A nanobody against a colicin D C-terminal domain protein

The surface this nanobody covers is made of one face of a helix, the strands beside it and a few nearby loops. It belongs to a colicin D C-terminal domain-containing protein from Micromonospora endolithica, and the sequence used may be just one domain of that protein.

Target sequence: MSEYGLRCHAPQGVAGFDAFEAALHAFVAAPGTLRVTGTYTRMPDEPVILNHNRTTRQVVIQKTATGEFVSGWTMSEAQLGYVVRDRRLGGGS

Starting nanobody: QVQLQESGGGLVQAGGSLRLSCAASGRLTRNNIMGWYRQAPGKERELVATILSDGRANYADSVRGRFTIARDNAKNTVYLQMNSLNPEDTAVYYCNALDFGTQDEGIYAYWGQGTQVTVSS

Predicted starting complex, target first:
């Protein structure tokens, strides 16, 4: 169980699941990771937490209500800008 | 496929120092978080330290001030300098890499096989 409420459902394999969950916990706990409540355009009616690092532009998205992992990747400069200014991710950055 | 290989573990007297290394082979992106975890017998694996690609580090409270994490991005290698070791630091130490994709590829986690650190009194 994640200290930050993050829940993960790995797609396949026990070994892949274990490593994936541990890495997400490490990222969310990292000192450079900021947490903001916002929106993700693929889920416009559900608030998400945008766990992000402004220097590297990495993001991990989780549902605010359940903590469930949604997605993550390295953002473009434009996407980071929308997150920082508007707490919004996606939509043609 | 990425593989992580730890080295530098061993037996050390209390108050002593060790330096662990972890080298990544394969294709990590430059946007990754590397870190160290440890697992003592009968306990769950716990975070020790993480380091971002830009060098920003985080430490567990139990090691803050005694351990230092550092990375060499050119070699995809992370180090853990462990000073003022005590018997409670005895554990298998695991290297971890969290690797982020750039085209909605997702996030991949990799673990090493571990290296034993034993601190005797």
């Amino acid at each position: 169980m994640s200290e930050y409420g993050l829940r993960c459902h790995a797609p396949q394999g026990v070994a892949g699941f274990d490593a994936f969950e541990a890495a997400l916990h490490a990222f969310v706990a990292a000192p450079g990771t900021l947490r903001v409540t916002g929106t993700y355009t693929r889920m416009p009616d559900e608030p998400v937490i945008l766990n992000h690092n402004r220097t590297t532009r990495q993001v991990v998205i989780q549902k605010t209500a359940t903590g469930e992992f949604v997605s993550g990747w390295t953002m473009s400069e434009a996407q980071l800008g929308y997150v920082v200014r508007d707490r919004r991710l996606g939509g043609g950055s | 496929q990425v593989q992580l290989q730890e080295s530098g573990g061993g037996l050390v007297q209390a108050g002593g120092s060790l330096r662990l290394s972890c080298a990544a082979s394969g294709r990590l992106t430059r946007n990754n978080i590397m870190g160290w975890y440890r697992q003592a017998p009968g306990k769950e694996r716990e975070l020790v330290a993480t380091i971002l690609s830009d060098g920003r580090a985080n430490y567990a409270d139990s090691v803050r001030g005694r351990f230092t994490i550092a990375r060499d991005n050119a070699k995809n290698t992370v180090y853990l300098q462990m000073n003022s070791l005590n018997p409670e630091d005895t554990a298998v130490y695991y290297c971890n890499a969290l690797d982020f994709g750039t085209q909605d590829e997702g996030i991949y986690a990799y673990w090493g096989q571990g290296t034993q650190v034993t601190v005797s009194s």

All structures and outcomes here are computed predictions, not measurements, and real binding may differ. Residues are numbered sequentially along each chain, not by an antibody scheme.

At the start, CDR3 residues Leu98, Phe100, Ile107 and Ala109 lie across the target's helix and strands, while framework residues Tyr37 and Trp111 meet the helix. Each step makes one or more replacements in the baseline, the best design up to that point.

The first step is R30D, in CDR1, where Arg30 has no lasting contact with the target. The variant ranks lower and is set aside. Aspartate finds no steady partner either, so the contacts do not explain the cost of this charge reversal.

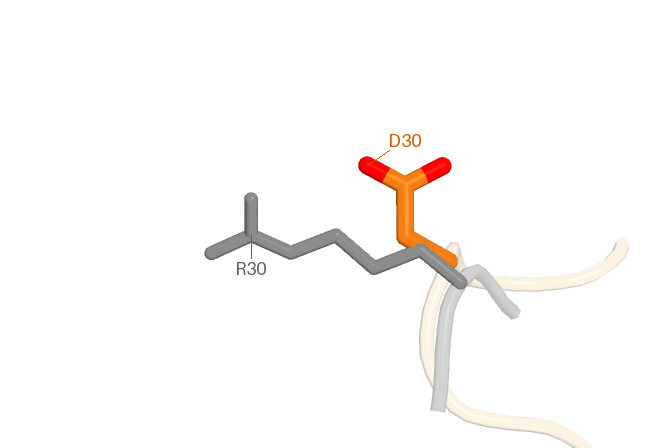
R30D, with the old side chain gray and the new one orange; target residues, blue in close-ups, are too distant to appear here. Dashes in these pictures mark polar contacts in a single prediction; the text goes by what most predictions agree on, which may be fewer bonds.

I107A shortens a CDR3 side chain that rests against the target's Phe20 and Gly72. It comes out far behind in the prediction, and the nanobody can no longer be placed reliably. Alanine's single methyl group probably leaves empty the space that isoleucine fills between helix and strand.

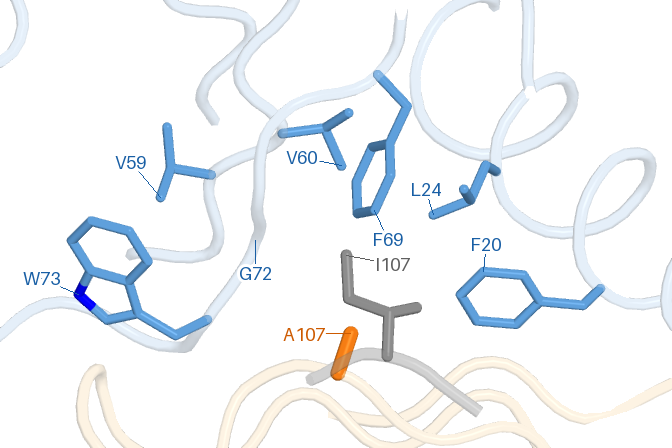
I107A among target residues including Phe20, Phe69, Gly72 and Trp73.

N31T changes a CDR1 asparagine that hydrogen-bonds to the target's Thr74 and the backbone of Thr56, and leans on Gln58. This design ranks lower, with its position on the target uncertain. Threonine is also polar, but it is shorter and lacks the amide, so it probably cannot bridge the same partners.

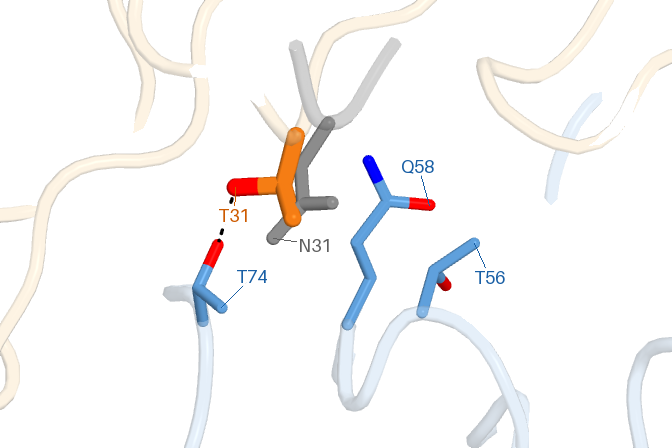
N31T beside the target's Thr56, Gln58 and Thr74.

In CDR2, S53V replaces a serine that only grazes the target's Thr56. The change is predicted to strengthen binding, and Val53 enters the baseline. Valine touches Thr56 just as lightly, so no new contact accounts for the gain.

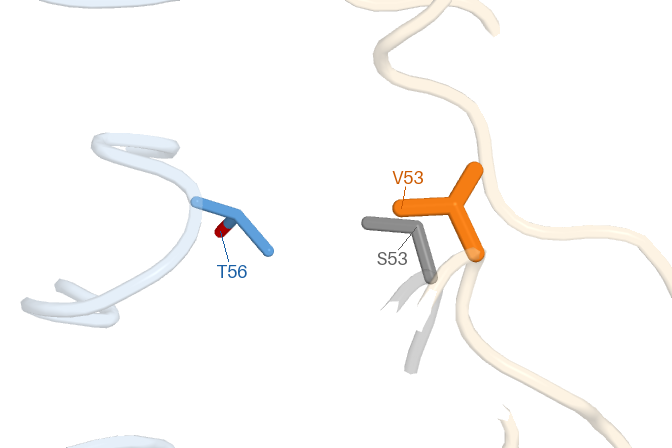
S53V next to the target's Thr56.

T29S/V53T alters that valine, still at the edge of the target's Thr56, together with Thr29 in CDR1, which has no regular target partner. The pair ranks far lower and yields no dependable arrangement of the complex, so Val53 stays. Threonine has valine's shape with a hydroxyl in place of a methyl. A preference for a nonpolar residue at 53 would fit both this step and the previous one, but T29S could equally be responsible.

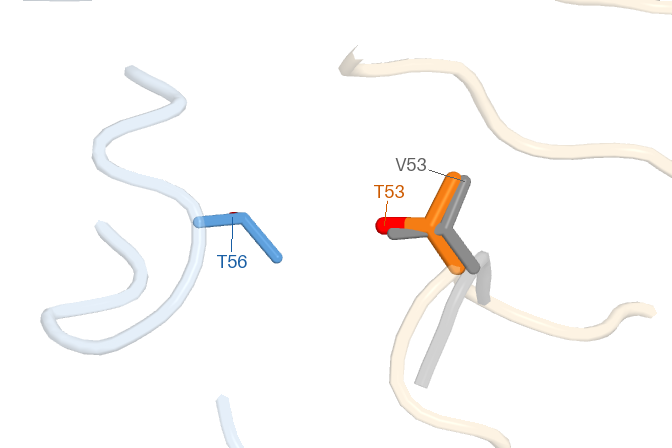
The V53T replacement near the target's Thr56.

L98Q/F100L acts on CDR3. Leu98 sits against the target's Phe20, Ala23 and Leu24, while Phe100 contacts the target's Phe27, Gln58, Val60 and Trp73 and makes a backbone hydrogen bond to Thr74. The variant falls far behind in the prediction, and no clear binding position emerges. Glutamine brings an amide to a nonpolar patch and leucine removes an aromatic ring; either or both could spoil the fit.

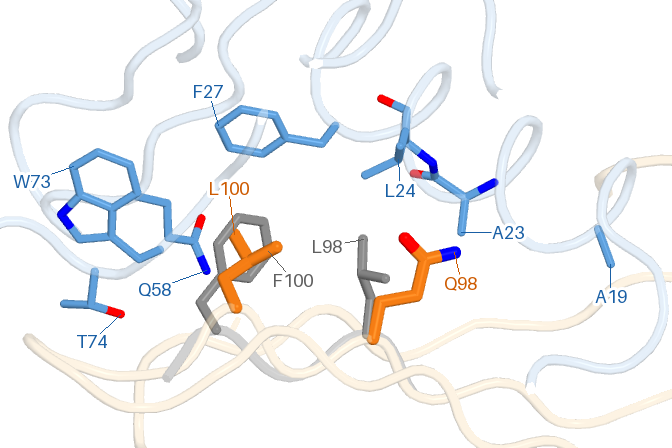
L98Q/F100L laid onto the earlier design's pose, with target residues including Ala23, Leu24, Phe27 and Trp73.

F100Y adds a hydroxyl to the ring that lies among the target's Phe27, Gln58, Val60 and Trp73. It is predicted to weaken binding greatly, and the placement of the nanobody becomes unreliable. Being aromatic is apparently not enough. A buried hydroxyl needs both room and a hydrogen-bond partner, and this site may lack one or both.

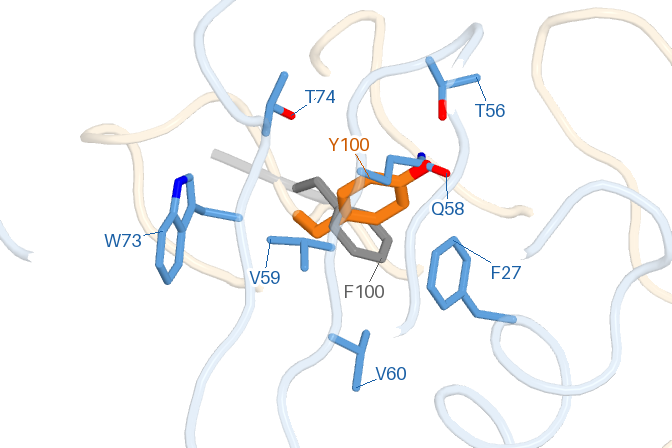
F100Y superimposed on the earlier pose, with the target's Phe27, Gln58, Val60 and Trp73 among its neighbors.

Q103A trims a CDR3 glutamine that lies against the target's Trp73 and Gly91 and hydrogen-bonds to Gln79. The design ranks far lower. Alanine still touches Trp73 but reaches neither of the other partners, which suggests that glutamine's length and polar tip both serve a purpose here.

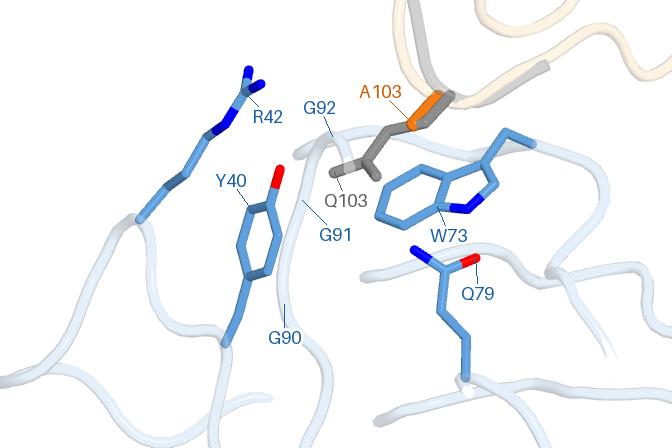
Q103A with target residues including Trp73, Gln79 and Gly91.

T50M/A57P changes CDR2, where Thr50 touches the target's Ala26 and Ala57 makes no consistent contact. The pair comes out ahead in the prediction and joins Val53 in the baseline. Met50 stretches over the target's Ala22, Ala23 and Ala26, while Pro57 stays off the interface. Nearby, the binder's Ile33 moves from the target's Phe27 to Ala23, and its Tyr37 from Ala22 to Ala19. Its Arg56 gains contact with the target's Pro31, and its Asn31 loses a hydrogen bond to Gln58. A long, flexible, nonpolar side chain plausibly suits a helix face lined with alanines, but proline may also help by restricting the backbone, and the two effects cannot be separated.

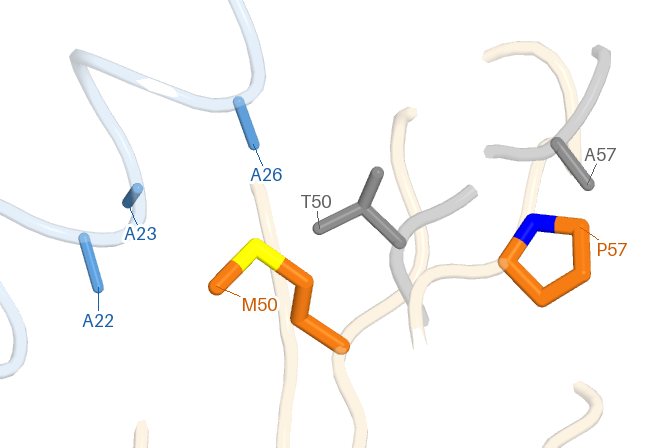
T50M/A57P with the target's Ala22, Ala23 and Ala26.

N58G/T102V involves Asn58 in CDR2, which brushes the target's Ala26, and Thr102 in CDR3, which skims the target's Trp73 and Thr74. This combination ranks far below the baseline. Gly58 has no steady contact, and Val102 keeps threonine's light ones. The binder's Gln103 gains a backbone hydrogen bond with Thr74, but gives up its bond to the target's Gln79 and its packing against Trp73, which the binder's Asp104 now touches. Losing the Gln79 bond echoes Q103A and may contribute, though neither replacement can be singled out.

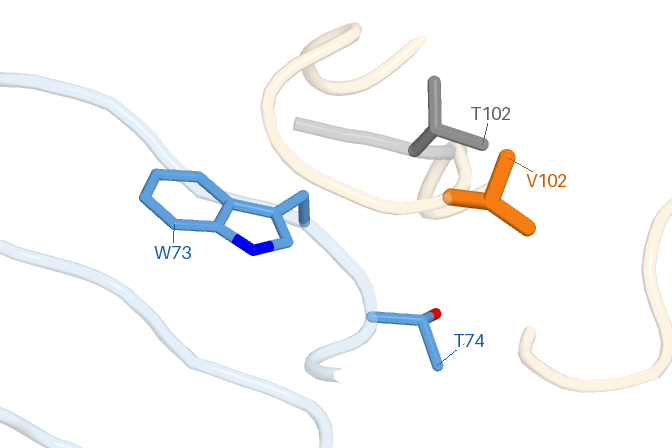
The T102V replacement beside the target's Trp73 and Thr74.

F100L now appears alone, in a baseline where Phe100 nestles against the target's Gln58, Val60 and Trp73 and bonds through its backbone to Thr74. Predicted binding weakens sharply, and the complex has no well-defined arrangement. Leucine is therefore harmful even without L98Q, probably because its smaller, branched side chain cannot reproduce the broad surface of a flat ring.

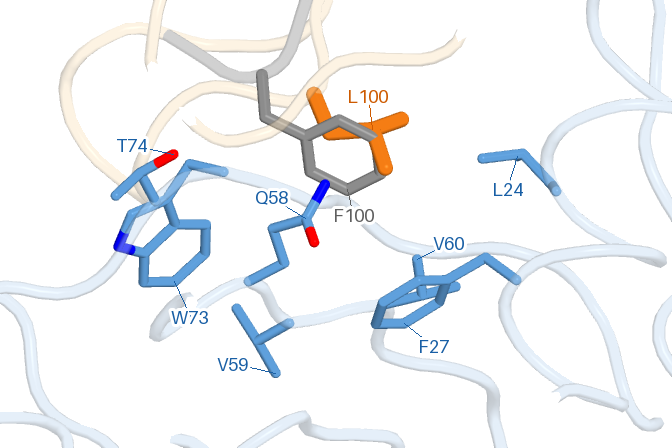
F100L laid onto the earlier pose, with target residues including Gln58, Val60 and Trp73.

M50V/I107H replaces the methionine covering the target's Ala22, Ala23 and Ala26 and the isoleucine touching its Phe20, Phe69 and Gly72. The variant comes out far behind in the prediction, without a trustworthy placement. Valine has less reach than methionine, and histidine brings a polar ring to a nonpolar site. The I107A result makes position 107 a reasonable suspect, but does not clear M50V.

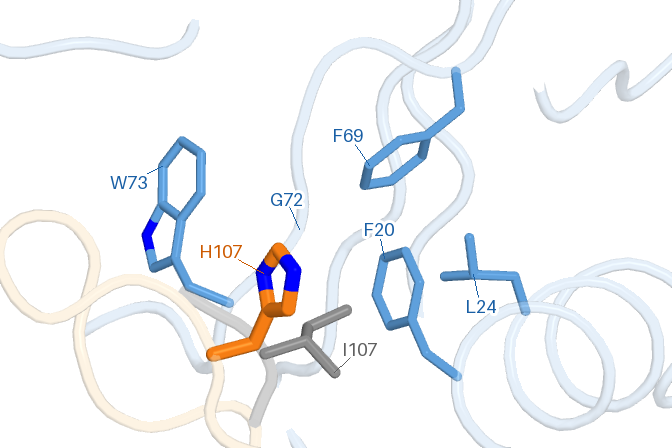
The I107H replacement with the target's Phe20, Leu24, Phe69, Gly72 and Trp73.

F100H puts a different ring where phenylalanine meets the target's Gln58, Val60 and Trp73. It ranks far lower, and where the nanobody sits is again in doubt. Histidine is smaller and more polar than phenylalanine. Taken with tyrosine and leucine, it suggests that this site selects for size, shape and nonpolar character together.

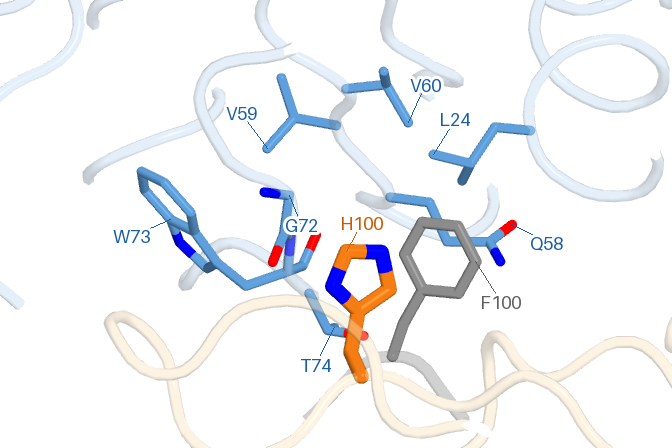
F100H overlaid on the earlier pose, near target residues including Gln58, Val60 and Trp73.

L52S exchanges a CDR2 leucine that lightly touches the target's Ala26 and Ala30. The design ranks higher, and Ser52 is carried forward. Serine itself makes no steady contact, but the nanobody shifts on the target. Its Asn31 regains the hydrogen bond to the target's Gln58, its Ile33 trades Ala23 for Gln58, its Tyr37 returns from Ala19 to Ala22, and its Met50 leaves Ala22. Removing bulk at the rim may let the rest of the interface settle more comfortably.

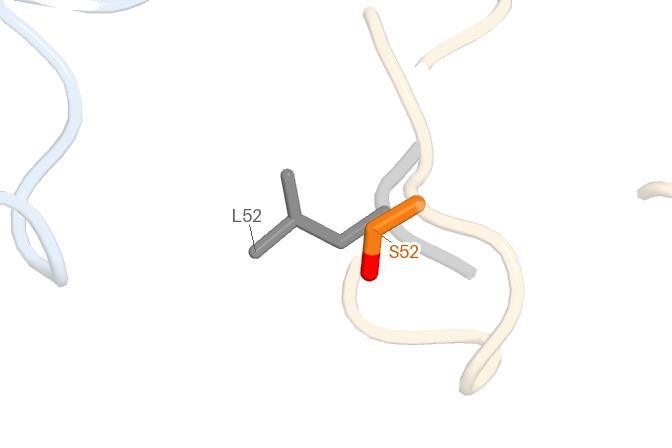
L52S, with the old binder laid onto the new pose and no target residue near enough to be drawn.

I107Q changes the isoleucine that now both lies against the target's Phe20, Phe69 and Gly72 and shares a backbone hydrogen bond with Gly72. The prediction puts it far behind and gives no reliable view of its contacts. Glutamine has ample length, but its amide is costly to remove from water. Along with the alanine and histidine variants, this points to a need for nonpolar bulk.

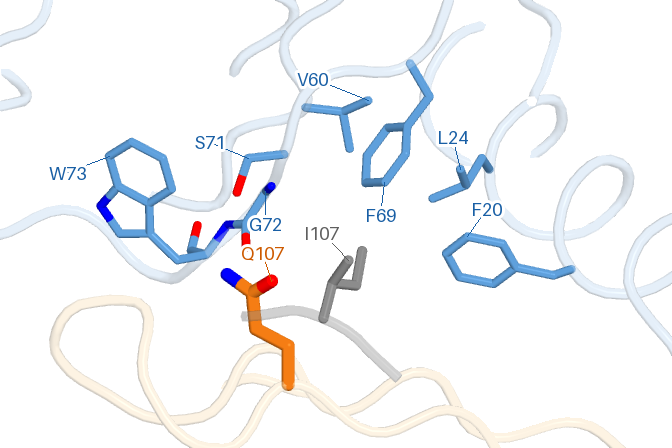
I107Q laid onto the earlier pose, with target residues including Phe20, Phe69 and Gly72.

A109S adds a hydroxyl to a CDR3 alanine resting on the target's Phe20. It ranks about level with the baseline, which keeps Ala109. Serine preserves the contact, so this position seems to accept some polarity in a small side chain.

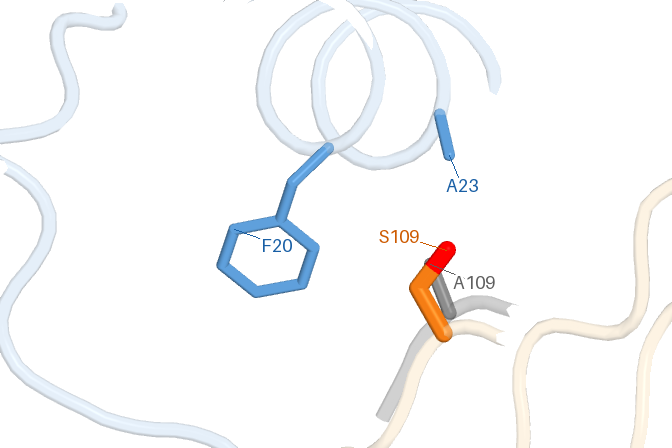
A109S beside the target's Phe20 and Ala23.

T102N/G106K changes CDR3 at Thr102, which grazes the target's Trp73, and Gly106, which grazes its Gly72 and Trp73. The pair is predicted to weaken binding greatly. Asn102 touches Trp73 and Thr74 only lightly, and Lys106 finds no stable partner. Although the binder's Asn31 gains packing against Thr74, its Met50 loses the target's Ala30, and the backbone hydrogen bonds from Phe100 to Thr74 and from Ile107 to Gly72 disappear. The loop probably changes shape. Glycine allows backbone angles that lysine disfavors, but T102N may share the responsibility.

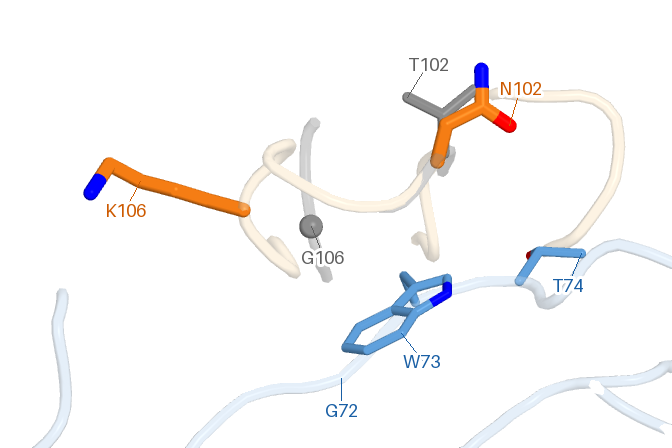
T102N/G106K with the target's Gly72, Trp73 and Thr74.

N58E/A109P replaces Asn58, now in faint contact with the target's Ala30 and Pro31, and Ala109, which sits on the target's Phe20. The variant ranks far lower. Yet Glu58 lies against Pro31, Pro109 keeps Phe20, and the binder's Leu98 now reaches Phe20 too, so the contacts do not explain the drop. Proline's constrained backbone and glutamate's added charge are both possible causes.

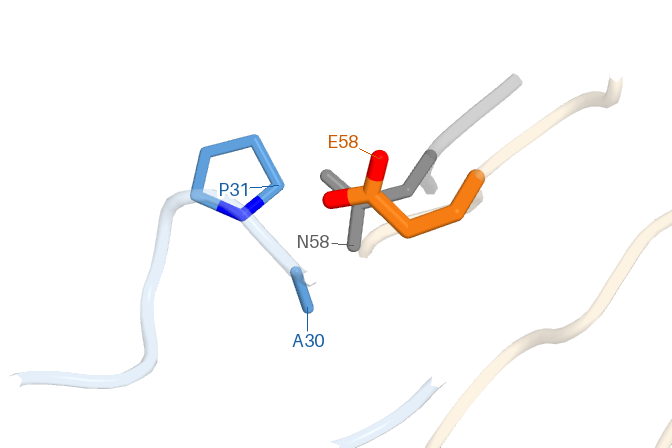
The N58E replacement near the target's Ala30 and Pro31.

The best design overall carries T50M/L52S/S53V/A57P, all in CDR2. It ranks far higher than the starting nanobody, and its interface is predicted with confidence.

Final sequence: QVQLQESGGGLVQAGGSLRLSCAASGRLTRNNIMGWYRQAPGKERELVAMISVDGRPNYADSVRGRFTIARDNAKNTVYLQMNSLNPEDTAVYYCNALDFGTQDEGIYAYWGQGTQVTVSS

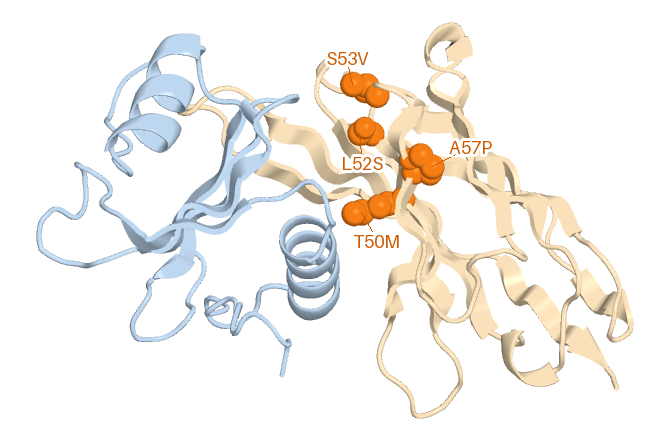
The whole final complex, with the target pale blue, the binder pale orange and the side chains of T50M/L52S/S53V/A57P as orange spheres.

Against this target, the predictions favor a closely fitted nonpolar core in CDR3. Position 100 calls for phenylalanine, set among the target's Phe27, Gln58, Val60 and Trp73, and position 107 for the nonpolar bulk of isoleucine against its Phe20 and Phe69. The binder's Leu98 and a small residue at 109, alanine or serine, cover the helix alongside Ile33 and the framework's Tyr37, Leu47 and Trp111.

Around that core, the predictions favor amide side chains that reach their partners: Asn31 to the target's Thr56, Gln58 and Thr74, and Gln103 to its Gln79. They also favor a CDR3 shape that keeps backbone hydrogen bonds to the target's Gly72 and Thr74. In CDR2 they prefer valine at 53, a small serine at 52, and methionine at 50 over the helix alanines, tested only together with Pro57.

The changes they disfavor most clearly are tyrosine, leucine or histidine at 100, a small or polar residue at 107, shorter side chains at 31 and 103, and aspartate at 30. Replacing Asn58, Leu98, Thr102 or Gly106, or putting proline at 109, also deserves caution, although that evidence comes only from paired replacements.